Editing an antibody against a Clostridium DUF2577 protein

A glutamate stands out among the leucines, isoleucines and valines of one largely oily site on the target, a DUF2577 domain-containing protein from Clostridium. The binder is an antibody Fv whose heavy and light chains meet this site with their CDR loops. All structures and binding outcomes here are computed, and none has been checked by experiment.

Target sequence: MSKITELVSEFKKRDNPNMVGNILGTTLSITPLKIGILLNEVILDSSNCFLCSNLIENYKRNAVMEIKDYSVECSATDGRGDTISNIHISTKTNYDTVITFKDILKIGDIVLLIPDYTGQTFFVLDKVVI

Starting design: VH: EVQLVQSGAEVKKPGSSVKVSCKASGGTYSNYNLSWVRQAPGQGLEWMGGYVSLYGIINYAQKFQGRVTITADESTSTAYMELSSLRSEDTAVYYCARIDIEIPPGFSLPTIKKEYWGQGTLVTVSS VL: DIQMTQSPSSLSASVGDRVTITCRASQSIVYYLNWYQQKPGKAPKLLIYDASKLLSGVPSRFSGSGSGTDFTLTISSLQPEDFATYYCQQGFILPRTFGQGTKLEIK

Predicted structure:
Amino acid sequence: MSKITELVSEFKKRDNPNMVGNILGTTLSITPLKIGILLNEVILDSSNCFLCSNLIENYKRNAVMEIKDYSVECSATDGRGDTISNIHISTKTNYDTVITFKDILKIGDIVLLIPDYTGQTFFVLDKVVI
Amino acid sequence: EVQLVQSGAEVKKPGSSVKVSCKASGGTYSNYNLSWVRQAPGQGLEWMGGYVSLYGIINYAQKFQGRVTITADESTSTAYMELSSLRSEDTAVYYCARIDIEIPPGFSLPTIKKEYWGQGTLVTVSS
Amino acid sequence: DIQMTQSPSSLSASVGDRVTITCRASQSIVYYLNWYQQKPGKAPKLLIYDASKLLSGVPSRFSGSGSGTDFTLTISSLQPEDFATYYCQQGFILPRTFGQGTKLEIK
Repeated sequence: MSKITELVSEFKKRDNPNMVGNILGTTLSITPLKIGILLNEVILDSSNCFLCSNLIENYKRNAVMEIKDYSVECSATDGRGDTISNIHISTKTNYDTVITFKDILKIGDIVLLIPDYTGQTFFVLDKVVI
Repeated sequence: EVQLVQSGAEVKKPGSSVKVSCKASGGTYSNYNLSWVRQAPGQGLEWMGGYVSLYGIINYAQKFQGRVTITADESTSTAYMELSSLRSEDTAVYYCARIDIEIPPGFSLPTIKKEYWGQGTLVTVSS
Repeated sequence: DIQMTQSPSSLSASVGDRVTITCRASQSIVYYLNWYQQKPGKAPKLLIYDASKLLSGVPSRFSGSGSGTDFTLTISSLQPEDFATYYCQQGFILPRTFGQGTKLEIK
């Protein structure tokens, strides 16, 4: 027999894997991470389930915040109660900032899971609102 | 359509082992979970462990870890539960239970298509 | 492990009555609560999963509600075949755990 016949036989033996594509799961725990799939009959944890960065608590991103179209009005007096005039306030429109993400996942949140080719490892892409 | 038929009642001595079978007949479905649940006389239900067919995963209740072994033979559609080091408090009816899981198309959560129970197997442990 | 506590332990009722059985979890199980019915000498039968979802073939007089830690099974108009023991079971984490049961008897 040929190698082609052997390969076709191997393919047919594996053609009925219970392959699961992209699926929905439920957040069961955050610390430690636990995601339930198949009616929570399979419980994923940090060994086989990985959060995308947008879902990681306290994840930090550098950003530039642009503040447009704001004004400040003020009045002031010196230590004797005299009005100070000609107050000039300089503003900056671009600020280097750090965004810290909080309260991203909650227990009960439904998430979209992306399996790898083995079907044994999953990435948590985002929350899904149903 | 699917029936779960369990092996017959057994009388065992303390310290021995018992192996209960659960054969599915009447249909094929590849996405199911099968659980083993026991019930002592006059008592409630106790989950012992389960088999997740889609991934071939076996889960055990911590209480039985080390004493229980769950296996499945897909070629004969038969699941097995073996309990070793039997004690008098292991006297119970042992059930296999199966749910067939459906994942609807689109972004839908899984649902239970059907549920089946075996008839139960009485295991009596006495000296 | 999550402890499941049912109330009452037993209940007497007449055909046609509205019956309510409650189940409390020792921690939040979101909505992953199942209700089973068991008649003497028979295997249990699933009625409701995920708190409120009726299994196909279960009469509409059965309904379930609740979330978090407190759940309720309601039979809106009791029938003769409903006299049985009812169990709640959490489907949130492993191991699965059952309530101690509620025996529903004819008055």

Residues are numbered sequentially along each chain, not by an antibody scheme. Each trial is compared with the working design, the best one so far.

1. Problem: What does heavy S30T/F107I, in CDR-H1 and CDR-H3, do to predicted affinity? Solution: It stays level, and neither edit is kept. Heavy S30 hydrogen-bonds to target N18, whereas threonine only grazes target N16. Heavy F107 lies against target L24 and L112, and the smaller isoleucine retains just L24. Neither lost contact appears essential.

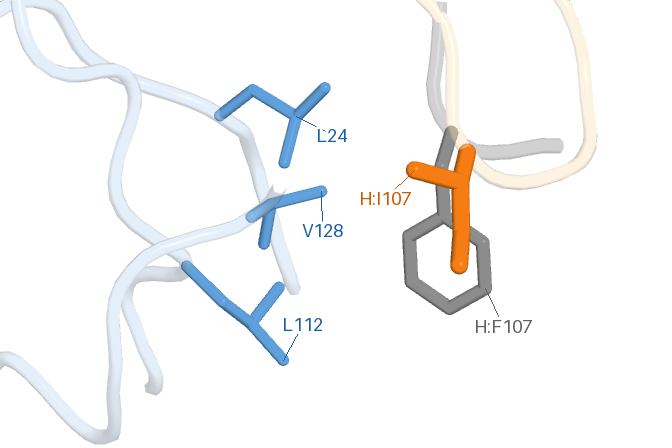
Heavy F107I near target L24, L112 and V128, with the old side chain gray, the new one orange and the target's residues blue. The close-ups each come from a single predicted structure, whose polar contacts are dashed; the discussion ignores those that don't recur across predictions.

2. Problem: How does light D50E/F92Y, in CDR-L2 and CDR-L3, fare? Solution: It ties with the working design in silico and is set aside. Either acid at light 50 only brushes target L39. Tyrosine at light 92 keeps the phenylalanine's contact with target L28 and adds a hydrogen bond to its backbone, but loses target I107. Heavy Y55 gains target V20 while light V30 leaves target G108, so gains and losses may cancel.

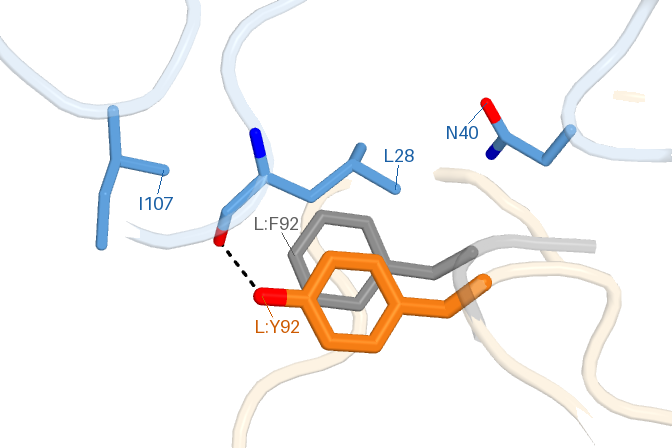
Light F92Y beside target L28, N40 and I107.

3. Problem: What happens with heavy Y55L in CDR-H2? Solution: Predicted affinity holds steady, and the tyrosine stays. Its ring rests on target I37, L38 and V42, while leucine meets V20 and V42. Heavy I103 also loses target L38. This oily patch seems to accept either an aromatic or an aliphatic partner.

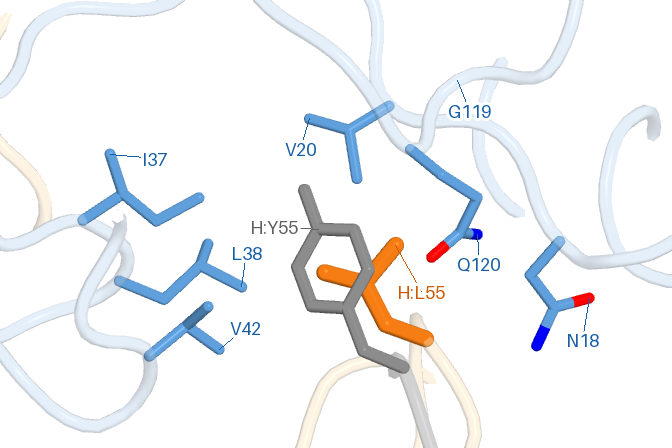
Heavy Y55L among target V20, I37, L38 and V42.

4. Problem: How does heavy N33V in CDR-H1 compare? Solution: Predicted affinity rises, and the edit enters the working design. Both side chains press against target E41, though the pose shifts and light F92 loses target I107. Asparagine offers polar groups but makes no hydrogen bond to the glutamate. Valine may better suit the carbon portion of E41 and be easier to bury, although the contacts alone do not establish this.

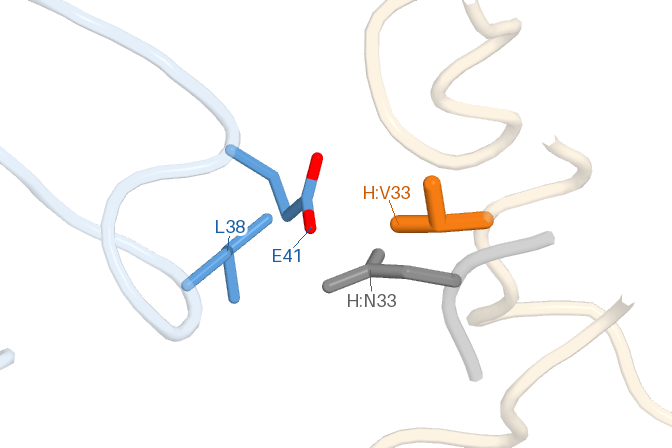
Heavy N33V next to target L38 and E41.

5. Problem: What follows from light L55Q in CDR-L2? Solution: The variant scores about the same and is dropped. The pose shifts, but neither leucine nor glutamine makes a lasting contact with the target, which probably explains why the change in polarity matters so little.

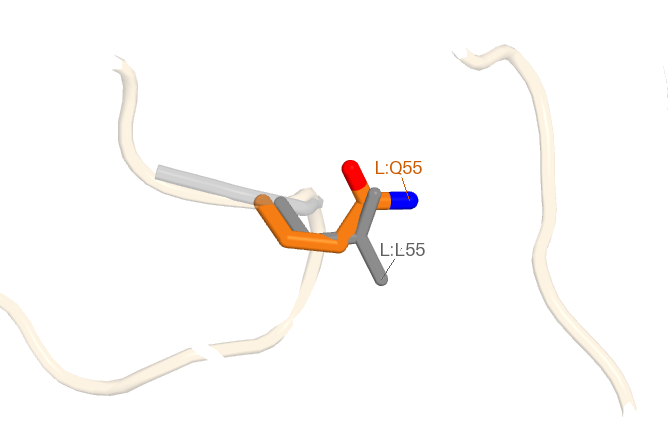
Light L55Q, with the old binder laid onto the new pose and no target residue close enough to draw.

6. Problem: Does heavy Y29L in CDR-H1 alter the prediction? Solution: Not appreciably, so it is not carried forward. The tyrosine has no stable target contact. In a shifted pose, leucine reaches target K13 and light F92 regains target I107. Touching a flexible lysine outside the main patch may be worth little.

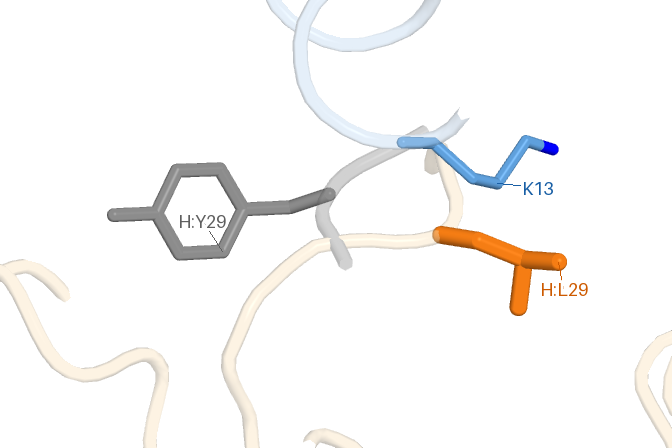
Heavy Y29L near target K13, with the old binder laid onto the new pose.

7. Problem: What is the effect of heavy V52L in CDR-H2? Solution: Predicted affinity falls, and valine is retained. Valine fits against target E41 and V42, but leucine only skims these and L38. As the pose shifts, heavy Y55 loses target I37, heavy I57 loses target V42, and heavy N59 loses its hydrogen bond to the backbone of target E41. Leucine is also oily, so its shape probably unsettles the loop.

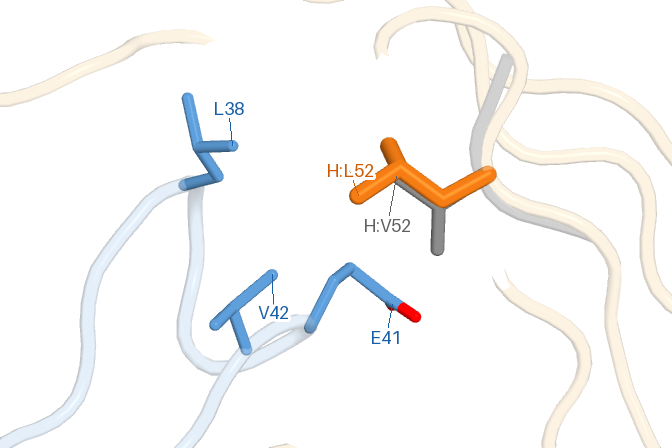
Heavy V52L by target L38, E41 and V42, with the old binder laid onto the new pose.

8. Problem: And heavy V52W, at the same position? Solution: It scores level with the working design, which keeps its valine. In a shifted pose, tryptophan spreads across target V20, I37, L38, V42 and F122. Heavy Y55 gives up I37, L38 and V42, moving to target M19 and G119 and hydrogen-bonding to the backbone of V20. The broad ring seems to take over the tyrosine's job, so size alone cannot explain the leucine result.

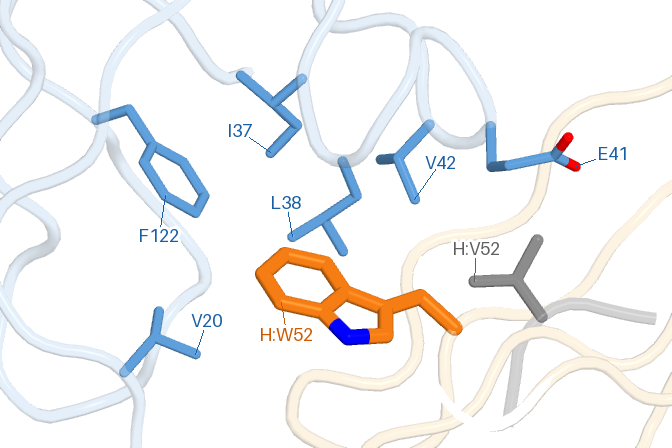
Heavy V52W among target V20, I37, L38, E41, V42 and F122.

9. Problem: Where does heavy S30L/P110V, in CDR-H1 and CDR-H3, leave the design? Solution: Predicted affinity is essentially unchanged, and the pair is discarded. Heavy 30 trades a faint touch on target N18 for packing against N16. Heavy V110 adds target I23 and L38 to the proline's contact with L39. With the pose shifted, heavy I103 gains target I23 and light F92 gains target I107, while heavy Y55 loses target I37. The contacts do not explain why this wider coverage brings no benefit.

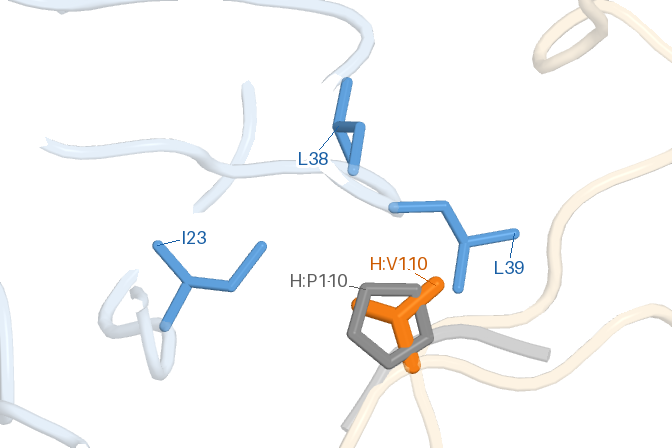
Heavy P110V beside target I23, L38 and L39.

10. Problem: How does heavy S108F/light G91L, spanning CDR-H3 and CDR-L3, perform? Solution: It underperforms in silico and is rejected. Heavy 108 merely grazes target L24 with either side chain, and light 91 keeps its backbone hydrogen bond to target N40. However, the pose shifts and light R96 loses its hydrogen bond to the backbone of target L39. Added bulk may disturb this polar network, but neither edit can be blamed alone.

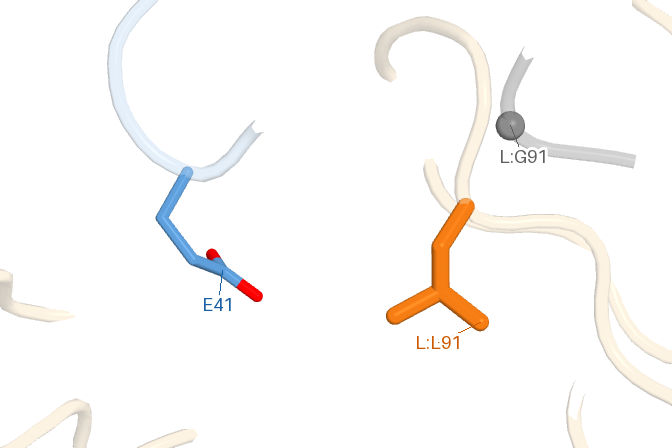
Light G91L near target E41.

11. Problem: What comes of heavy P110G in CDR-H3? Solution: The design scores much as before, and proline remains. Proline sits against target L39, which glycine scarcely reaches. The pose shifts, and heavy L109 exchanges target I130 for G25. Since valine is also tolerated in trial 9, the proline ring appears dispensable.

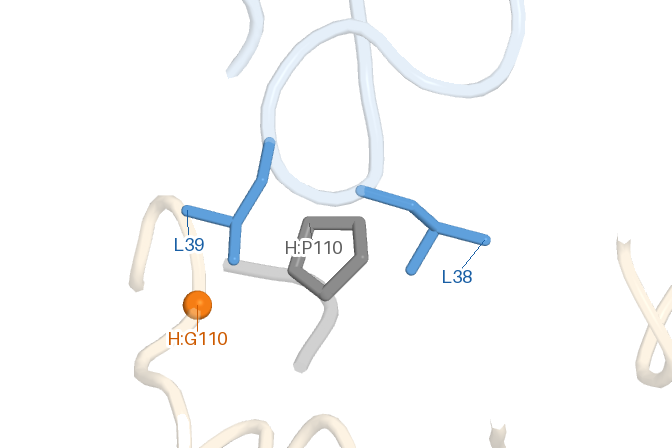
Heavy P110G by target L38 and L39.

12. Problem: What does light V30L in CDR-L1 do? Solution: It outperforms the working design in silico and is adopted. Valine lies against target G108, which has no side chain, whereas the longer leucine meets target I107. The pose shifts, and heavy I103 picks up target I23. Pairing leucine with isoleucine plausibly buries more nonpolar surface.

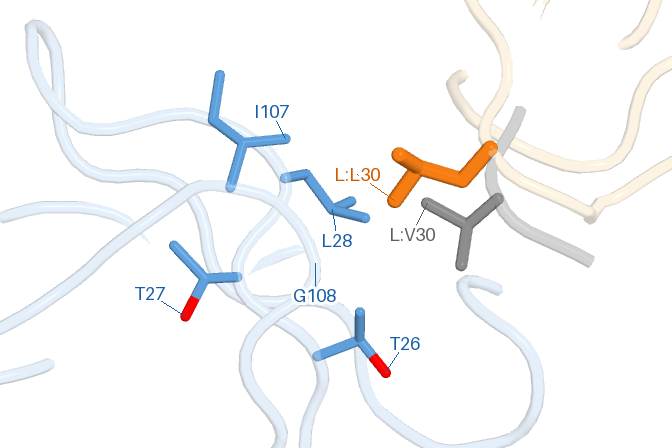
Light V30L near target T26, T27, L28, I107 and G108.

13. Problem: How does light G91A/I93L in CDR-L3 compare? Solution: It scores above the working design, and both edits are carried forward. Alanine preserves the glycine's backbone hydrogen bond to target N40. Light I93 brushes target I43, and leucine extends that faint contact to L28 and K34. Heavy I103 loses target I23. These small changes do not account for the gain. Alanine may steady the loop, but the edits are not tested separately.

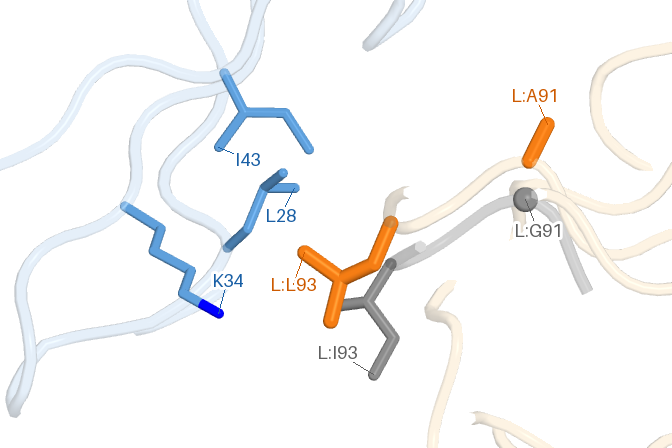
Light G91A/I93L with target L28, K34 and I43.

14. Problem: What happens with heavy G56R in CDR-H2? Solution: Predicted affinity barely moves, so glycine stays. Glycine has no consistent target contact, and arginine, in a shifted pose, only skims target P17 and N18. Its charge finds no salt bridge, which may be why it adds nothing.

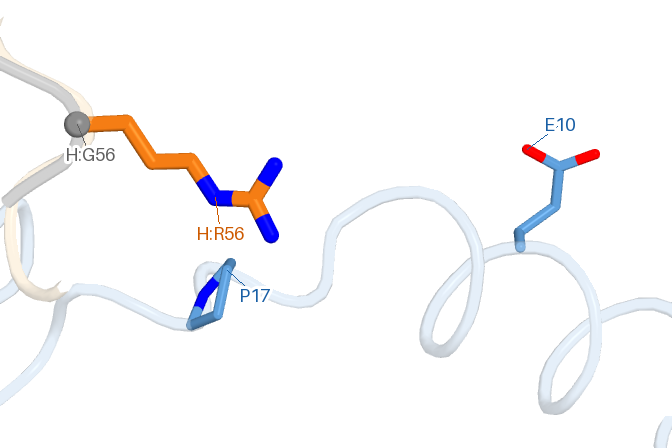
Heavy G56R near target E10 and P17.

15. Problem: How does heavy I57K/L109R, in CDR-H2 and CDR-H3, fare? Solution: The result is a tie in silico, and the pair is not kept. Lysine at heavy 57 rests on target V42, as isoleucine does. Arginine at heavy 109 holds target I110 but loses the leucine's contacts with L24 and I130. The long carbon stems of these charged residues may partly stand in for oily side chains.

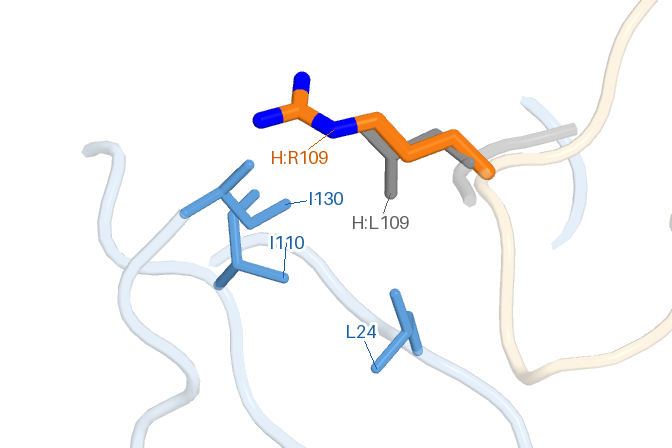
Heavy L109R beside target L24, I110 and I130.

16. Problem: What is the effect of light L93E in CDR-L3? Solution: Predicted affinity is about the same, and leucine is retained. Its glancing contacts with target L28, K34 and I43 disappear, and glutamate forms no steady pair with K34. This suggests that those contacts contribute little, though it does not isolate the source of the gain in trial 13.

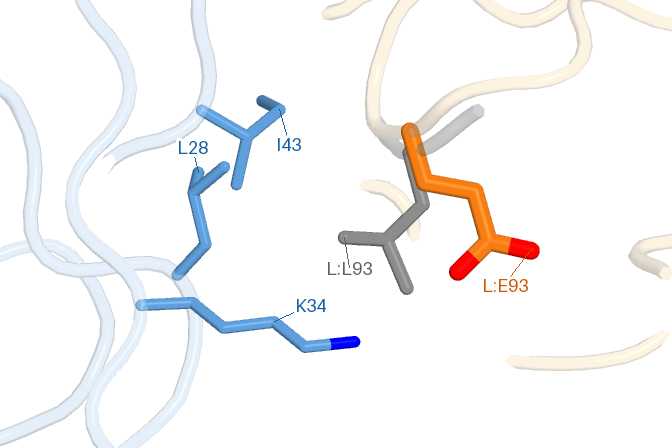
Light L93E near target L28, K34 and I43.

17. Problem: Does heavy T111Q in CDR-H3 change the prediction? Solution: It scores on a par with the working design and is left out. Threonine and glutamine each just brush target L39, so the longer polar side chain apparently finds nothing new to hold.

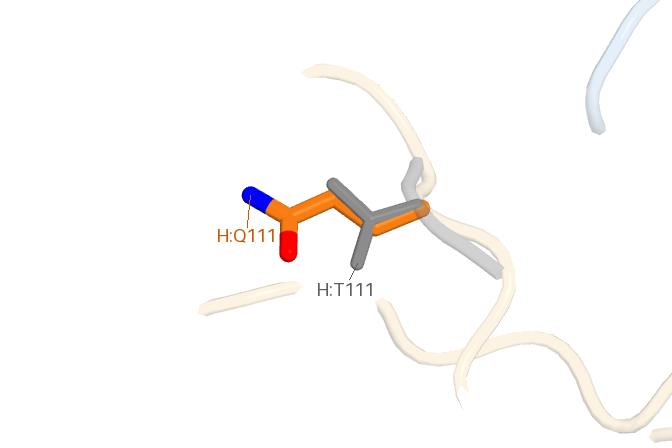
Heavy T111Q, with no target residue close enough to draw.

The best design comes from trial 13 and carries heavy N33V and light V30L/G91A/I93L. It scores far above the starting design, and its interface is predicted with confidence.

Final design: VH: EVQLVQSGAEVKKPGSSVKVSCKASGGTYSNYVLSWVRQAPGQGLEWMGGYVSLYGIINYAQKFQGRVTITADESTSTAYMELSSLRSEDTAVYYCARIDIEIPPGFSLPTIKKEYWGQGTLVTVSS VL: DIQMTQSPSSLSASVGDRVTITCRASQSILYYLNWYQQKPGKAPKLLIYDASKLLSGVPSRFSGSGSGTDFTLTISSLQPEDFATYYCQQAFLLPRTFGQGTKLEIK

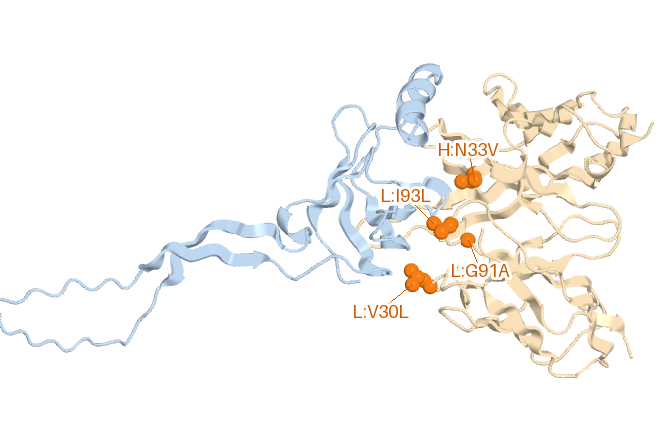
The final complex, with the target pale blue, the binder pale orange and the side chains that differ from the start shown as orange spheres.

For this target, the predictions favor nonpolar packing around a small polar anchor. At the anchor, light R96 forms a salt bridge with target E41 and hydrogen-bonds to the backbone of L39 and N40. The backbones of light A91 and F92 bond to target N40, heavy N59 to the backbone of target E41, and light Y32 to target T26. These polar residues at light 96, heavy 59 and light 32 persist throughout but are never varied.

Around the anchor, the predictions favor valine at heavy 33 against target E41, valine at heavy 52 against E41 and V42 (tryptophan does about as well), and leucine at light 30 against target I107. Oily or aromatic side chains cover the rest: heavy L54, Y55 and I57 on target V20, I37, L38 and V42; heavy I101, I103, P110 and I112 on target L38 and L39; heavy F107 and L109 on target L24, I110 and I130; and light F92 and L94 on target L28 and I43. The predictions argue against leucine at heavy 52 and against combining bulky residues at light 91 and heavy 108, both of which cost a hydrogen bond at the anchor. New charges without a partner and extra contacts at the rim bring no predicted gain by themselves.